Side-chain swaps in a minibinder against a peptidase A2 domain

The target is a peptidase A2 domain-containing protein from an unclassified Candidatus Omnitrophota organism. The site includes a helix spanning Asp27 to Leu35, a strand running from Arg71 to Tyr77, the stretch from Ile101 to Arg105, and nearby Asp90 and His127. Every structure and outcome here is a prediction, and no affinity is measured.

Target sequence: MAKSFTLKLPHLRENGPTCQIVLKPSDPAIEELRLEKKDVPTIRVSALIDTGASTTAISQKVIKKLRLVARGTTKVYTSNKDSEIRNEYDVALEFDTDAYIRILRVLDANLEDHSIDCLIGRDVLAHGTLIYNGPEKQITLSF

Starting 64-residue binder: MEKKRYKVKYLIVRPDNYESEYYSPYTKYQDAESPEGAIESLKNYYKDPIFGLDVEIISIEELN

Predicted starting complex, target first:
């Protein structure tokens, strides 16, 4: 069945399209933790839905809280001539409306905004429909 | 047929980002009638109409 949510956001213009999500280690990492009889860390954060981001990213706070280990690397261009190597991590991502991604490859990001710990990028949004309704100050995301 | 327990080591692969590498394998335990059945079950676990992923099998071991 399709998964969809609509949020009324009184400060949509000022704050952008944000939603609450739960982040965890990826489902296979959770299985490994349970076999080792270790607790499974989780964190509930605010995420910005960001059509300008090609890849979903998480803050260092999330990486530390979930005790994530880098699973790969990629090159990110910071200008036409400059690049850097960024670590890639695996997370599970749960929206409030039962949409659940068992494993999502994410980058770390330097998120200095105290209220945002995740940027949801086009890697996720490519699978759904986003409606940004400015007059009604609401968003809908459907998968 | 009798179900056996398999330990399957595998990597998550994202075909749309070929330059990225996953080098830390995952392990999943599967009950199946054959190694081929265990691998099929693992691949079906990652099939999803929206967020599906490919896997690459590293090794498979039948447990006693």
């Amino acid at each position: 069945m399709a998964k969809s949510f609509t949020l009324k956001l009184p400060h949509l213009r000022e704050n952008g399209p944000t939603c609450q999500i739960v982040l965890k280690p990826s489902d296979p990492a959770i299985e490994e933790l349970r076999l080792e009889k270790k607790d499974v860390p989780t964190i509930r954060v605010s995420a910005l839905i960001d059509t300008g981001a090609s890849t979903t990213a998480i803050s260092q706070k999330v990486i530390k809280k979930l005790r994530l280990v880098a699973r790969g690397t990629t090159k990110v261009y910071t200008s036409n001539k400059d690049s850097e190597i960024r670590n890639e991590y695996d997370v599970a991502l749960e929206f409030d409306t039962d949409a659940y991604i068992r494993i999502l490859r994410v980058l770390d990001a330097n998120l200095e905004d105290h209220s945002i710990d995740c940027l949801i990028g086009r890697d996720v949004l490519a699978h759904g429909t986003l409606i940004y309704n400015g007059p009604e100050k609401q968003i809908t995301l459907s998968f | 047929m009798e179900k056996k327990r398999y330990k399957v080591k595998y990597l998550i692969v994202r075909p749309d980002n070929y330059e990225s590498e996953y080098y830390s394998p995952y392990t999943k335990y599967q009950d199946a009638e054959s190694p081929e059945g265990a691998i099929e079950s693992l691949k079906n676990y990652y099939k999803d109409p929206i967020f599906g992923l490919d896997v690459e099998i590293i090794s498979i071991e039948e447990l006693n």

Each variant is built on the best design so far and compared with it.

Checked in silico, N17H+K28A looks like an upgrade. Binder Asn17 rests against target Arg105 and binder Lys28 forms a salt bridge with target Glu31, while neither replacement touches the target consistently. The contacts don't explain the gain, but both swaps carry forward.

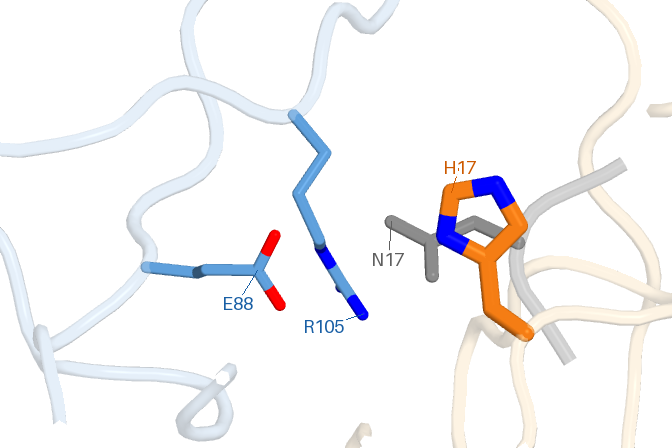
N17H near target Glu88 and Arg105, with the old side chain gray, the new one orange and target residues blue. Only one of the repeated predictions is pictured each time, with dashes for its possible hydrogen bonds; only those that persist from model to model count as bonds in the text.

After Y26L+I50A, predicted affinity is far lower, and the complex can't be modelled reliably. Binder Ile50 has no stable contact to lose, but Tyr26, on the binder's third strand, hydrogen-bonds to target Ser26, Arg71 and Asp90 and nestles against Pro28 and Ala29. Leucine has no hydroxyl for those bonds, making Y26L the likelier culprit.

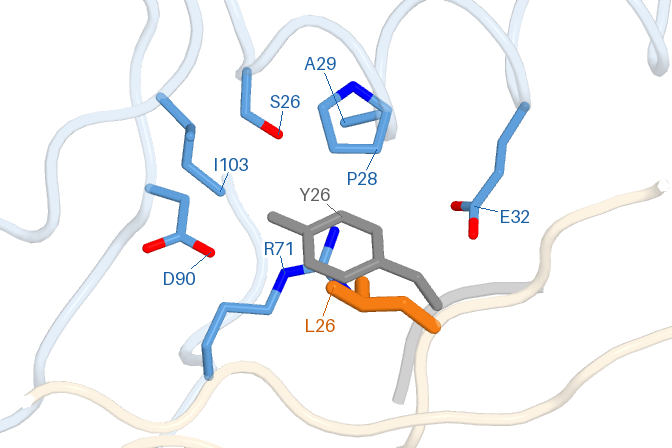
Y26L laid onto the earlier pose, near target Ser26, Pro28, Arg71 and Asp90.

For E21M+Y26A, computed affinity is badly compromised. Binder Ala26 keeps only the contact with target Pro28, and the binder shifts. The backbone pairing between binder Glu21 and target Thr73 disappears, with Met21 lying against target Arg105 instead. Losing the tyrosine plausibly unseats the interface, though Met21 may contribute.

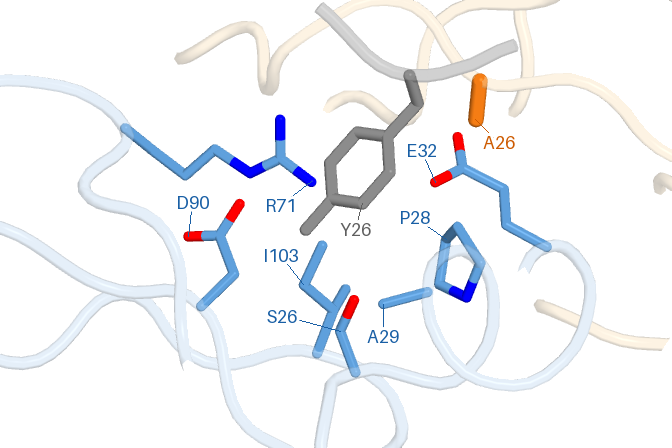
Y26A among target Ser26, Pro28, Arg71 and Asp90.

Y22E+F51Q shows diminished binding in the prediction. Binder Glu22 gains a salt bridge to target Arg105 where tyrosine only grazes the surface. However, the binder's loop residue Phe51 leans on target Ile101, Leu104 and His127, and glutamine hardly reaches them. A polar amide probably suits that largely hydrophobic patch poorly.

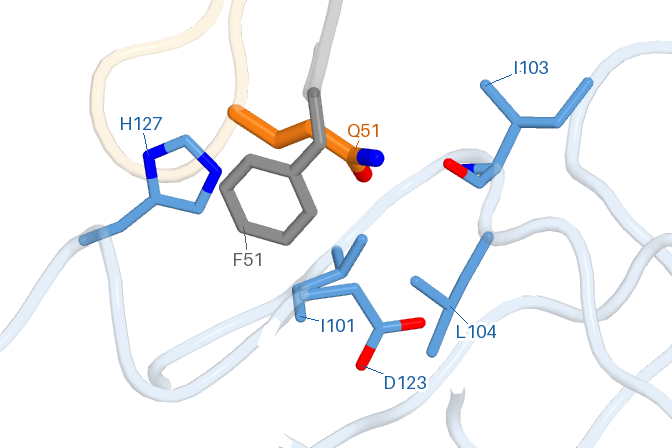
F51Q beside target Ile101, Leu104 and His127.

In silico, E19K+Y26K looks like a large downgrade, with no trustworthy bound structure. Binder Glu19 lies along target Lys75 and hydrogen-bonds to Tyr77, so a lysine there could meet a like charge. Binder Lys26 likewise would put a positive charge near target Arg71 while removing the ring. Either could be responsible.

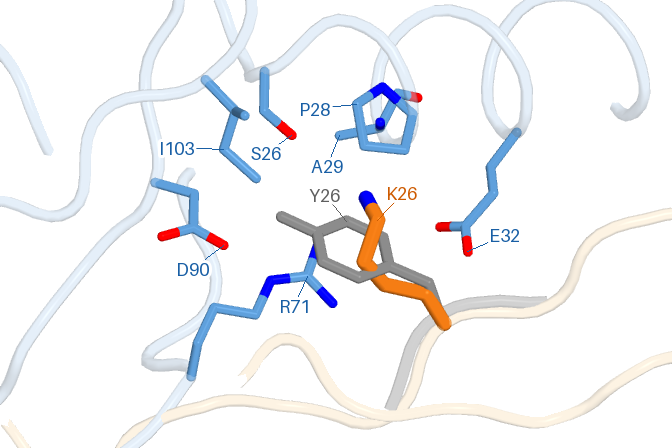
Y26K laid onto the earlier pose, near target Ser26, Arg71 and Asp90.

After Y45R+L53N, predicted affinity is much higher. On the binder's helix, Arg45 keeps the backbone hydrogen bond to target Arg102 but drops the tyrosine's packing against it. In the following binder loop, Asn53 trades leucine's nonpolar contact with target Ile103 for a hydrogen bond to that residue's backbone. Satisfying a backbone group may help, as may placing arginine near target Asp27 and Glu31, but the effects can't be separated. Both swaps carry forward.

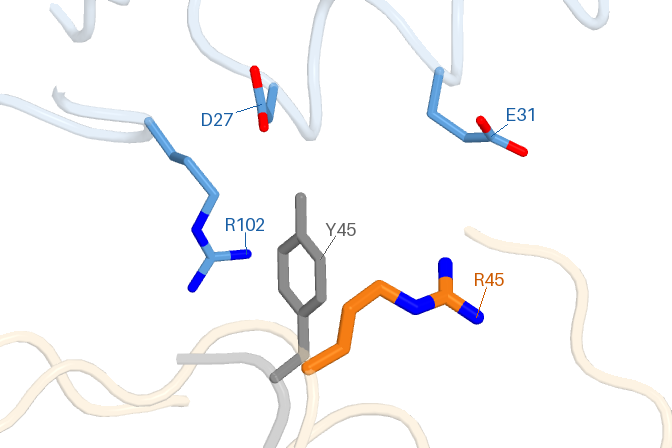
Y45R near target Asp27, Glu31 and Arg102.

Computed affinity for E19D+Y29R+R45Y is severely compromised. The shorter binder Asp19 makes backbone hydrogen bonds with target Thr74 and Lys75 but loses Tyr77. Binder Arg29 gives up the tyrosine's hydrophobic contact with target Leu35, and restoring binder Tyr45 brings back the packing against target Arg102. The blame can't be assigned to one swap.

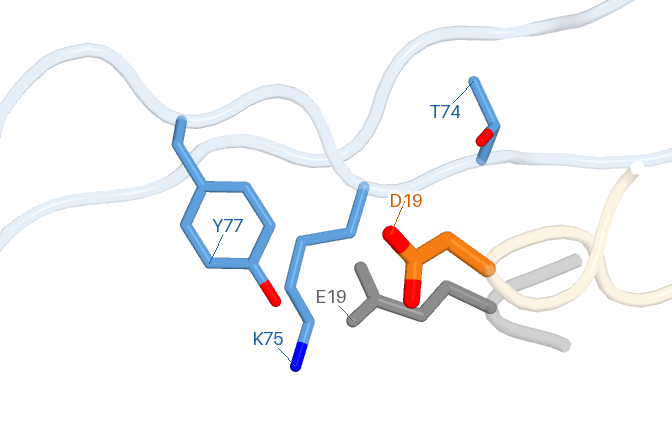
E19D beside target Thr74, Lys75 and Tyr77.

With I12V+Y26V, modelled binding is greatly diminished, and no dependable placement emerges. Ile12, on the binder's first strand, sits against target Ile103, and valine shortens it by a carbon. Binder Val26 lacks both ring and hydroxyl, which looks like the larger loss given the earlier swaps there.

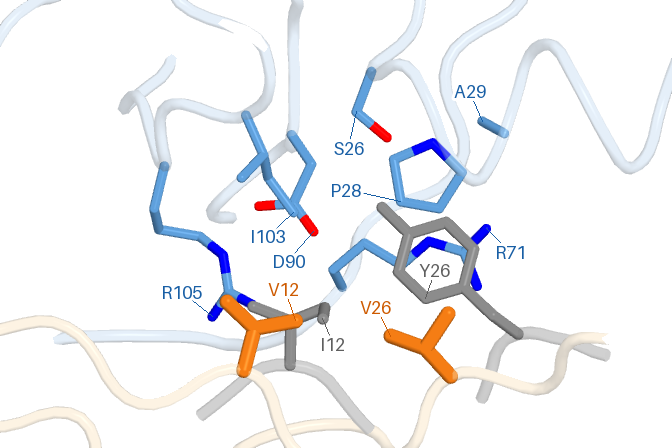
Y26V and I12V near target Pro28, Asp90, Ile103 and Arg105.

Checked computationally, I12W+R14Q looks like a major downgrade. Binder Trp12 keeps isoleucine's contact with target Ile103 and its backbone bond to Arg105. Binder Gln14 stays against target Arg105, as arginine does, and adds a bond to its backbone. These local contacts don't explain the drop, though binder Glu19 does lose target Lys75 and binder Phe51 loses target Leu104.

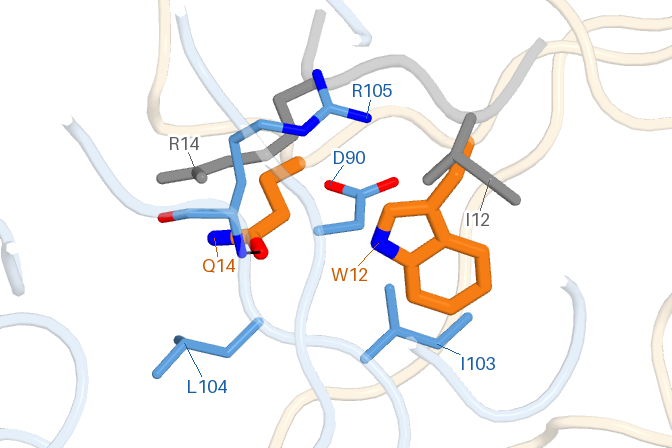
I12W and R14Q beside target Ile103 and Arg105.

After Y10T+E21Y+Y22L, expected affinity is far lower. Binder Thr10 loses a faint contact with target Pro28, Tyr21 keeps the backbone pairing with target Thr73, and Leu22 is as marginal as the tyrosine it replaces. Such small changes leave the cause unclear. Disturbing the binder's own strands is one possibility.

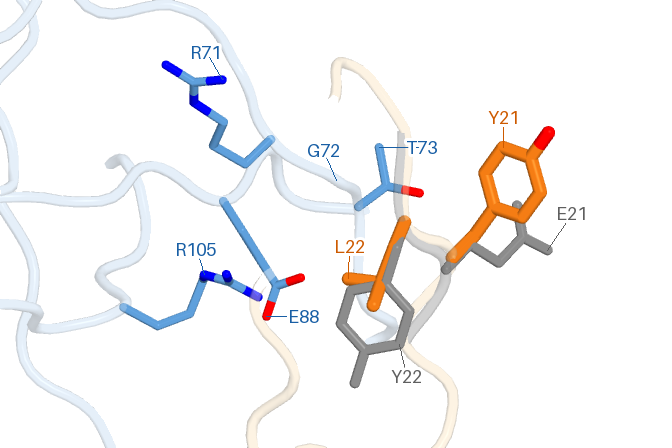
Y22L and E21Y near target Arg71, Thr73 and Arg105.

For K3L+Y23F, computed affinity is essentially unaltered, and the swaps aren't kept. Binder position 3 is off the interface either way. Binder Phe23 loses the tyrosine's hydrogen bond to target Asn87 but still covers Ala70, Gly72 and Thr73 and pairs with the Arg71 backbone. The hydroxyl seems dispensable.

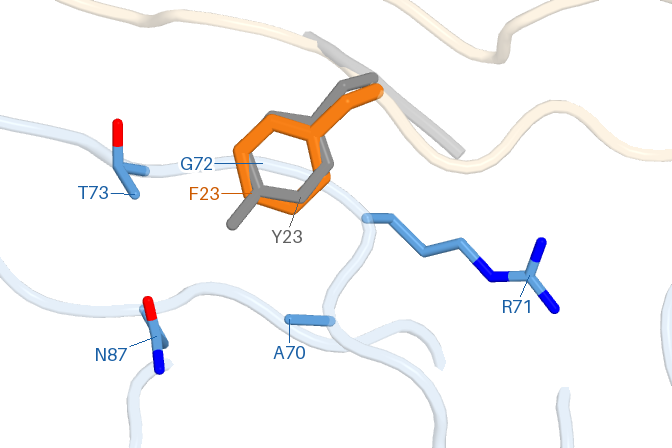
Y23F beside target Ala70 to Thr73 and Asn87.

I12D+E19R+N53L leaves predicted binding sharply diminished. Binder Asp12 gains a salt bridge with target Arg105 but sits close to the like-charged Asp90. Binder Arg19 lets go of target Lys75 and Tyr77, and Leu53 returns to nonpolar contact with target Ile103, without the hydrogen bond. The binder shifts, breaking its Tyr23 backbone pairing with target Arg71, and the new salt bridge apparently can't compensate.

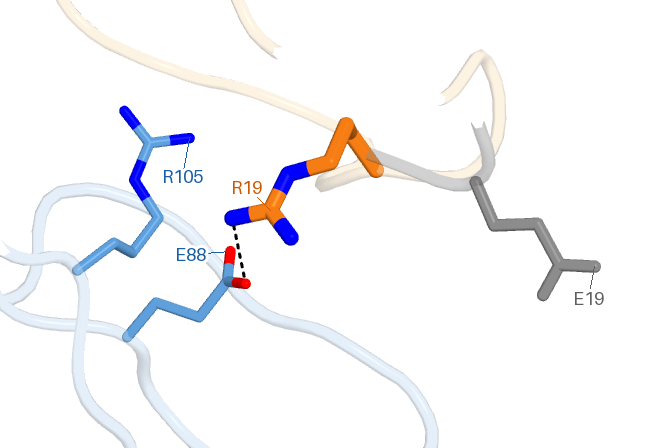
E19R with target Glu88 and Arg105, the old binder laid onto the new pose.

In silico, E21W+R45Y looks like a steep downgrade. Binder Trp21 keeps the backbone pairing with target Thr73 and adds contact with Thr74, while Tyr45 again rests on target Arg102. Meanwhile binder Glu19 stops packing against target Tyr77, and binder Tyr26 leaves target Glu32. Both reversions to Tyr45 fare poorly, which suggests arginine matters, though neither isolates it.

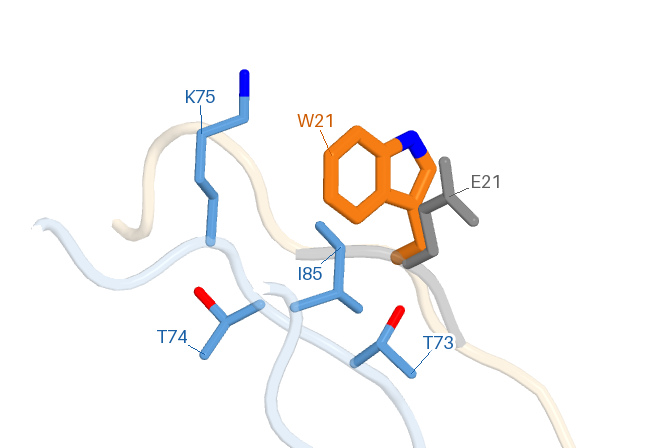
E21W near target Thr73, Thr74 and Lys75.

After Y23K+P25I, modelled affinity is much lower. Binder Lys23 holds the backbone pairing with target Arg71 but loses the ring's coverage of Ala70, Gly72 and Thr73. Binder Ile25, like proline, only brushes target Glu32 and Arg71. A flexible chain probably covers this strand less well than a flat ring, and removing proline may loosen the loop.

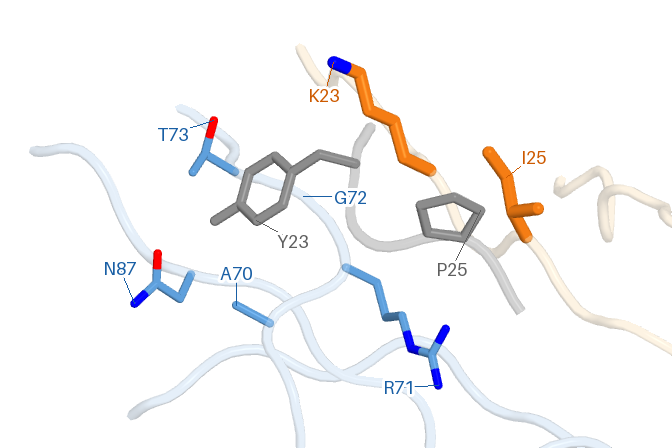
Y23K and P25I near target Ala70 to Thr73 and Asn87.

Computed affinity for R14I+P25A is heavily compromised. Binder Ile14 still touches target Arg105, and Ala25 gains a backbone hydrogen bond to target Arg71. However, the backbone bonds from binder Tyr23 to target Arg71 and binder Ile12 to target Arg105 disappear. Pro25 may help by shaping its loop, although Arg14 changes too.

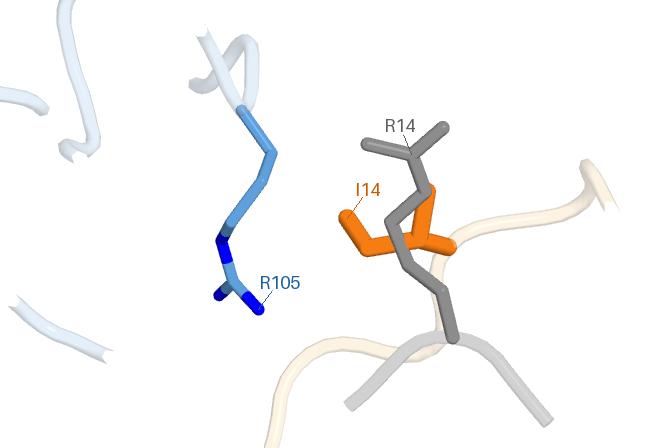
R14I beside target Arg105.

With E19K+Y23Q+F51L, predicted binding is strongly diminished. Binder Lys19 abandons target Lys75 and Tyr77 and only skims Thr74. Binder Gln23 leaves the target's Ala70 to Thr73 stretch to bond with Arg105, while Leu51 keeps most of phenylalanine's contacts but misses target Val124. The first two swaps look the more disruptive.

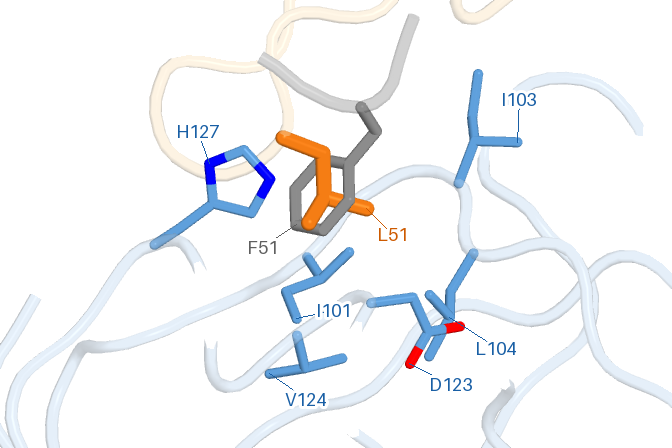
F51L among target Ile101, Leu104, Val124 and His127.

Checked in silico, Y23F+Y29V+I58V looks like an upgrade. Binder Phe23 again preserves the ring contacts and backbone pairing along the target strand, Val29 keeps tyrosine's contact with target Leu35, and Val58 is off the interface. Binder Tyr46 also gains contact with target Asp27. Y23F is neutral alongside K3L, so the valines may be responsible, but the contacts don't show how. All three swaps are kept.

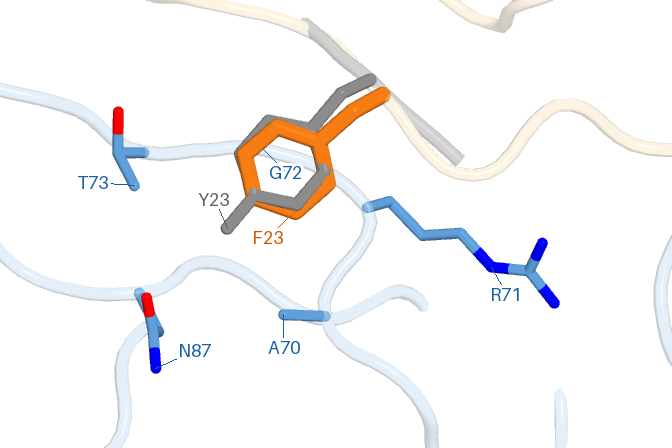
Y23F against target Ala70 to Thr73, with Asn87 nearby.

That variant is the best overall, carrying N17H+Y23F+K28A+Y29V+Y45R+L53N+I58V. It has a confidently modelled interface and far better predicted binding than the start. In this model, binder Arg45 also forms a salt bridge with target Glu31, and binder Arg14 with target Glu88.

Final binder: MEKKRYKVKYLIVRPDHYESEYFSPYTAVQDAESPEGAIESLKNRYKDPIFGNDVEIVSIEELN

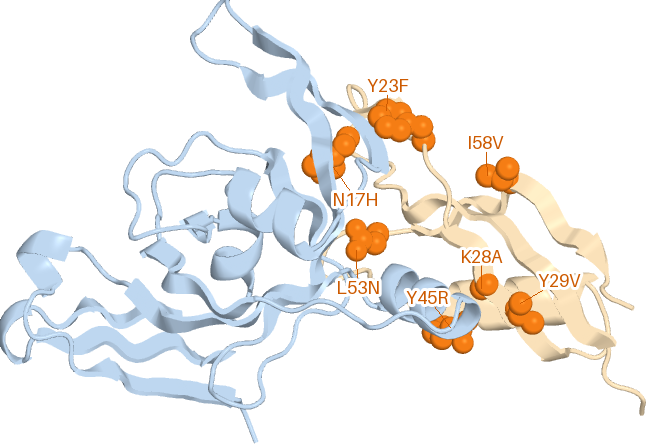
The final complex, with the target pale blue, the binder pale orange and side chains that differ from the start as orange spheres.

So what does this target want? Most positions change only in combination, so these are inferences, but the predictions most clearly favor binder Tyr26, with its ring against target Pro28, Ala29 and Arg71 and hydrogen bonds to Ser26 and Asp90. They also favor an aromatic ring at binder position 23 over the target strand, Glu19 reaching target Lys75 and Tyr77, and Arg45 near target Glu31 together with Asn53 bonding to the target's Ile103 backbone. For nonpolar contacts, they favor binder Ile12 against target Ile103, Phe51 against target Ile101, Leu104 and His127, and valine or tyrosine at 29 against target Leu35.

On the binder, the predictions argue against replacing Tyr26, putting a positive or shorter side chain at 19, and using flexible polar residues at 23 or 51. Arg14, Glu21 and Pro25 also seem best left alone. An added salt bridge to target Arg105 doesn't rescue predicted binding when other contacts are given up.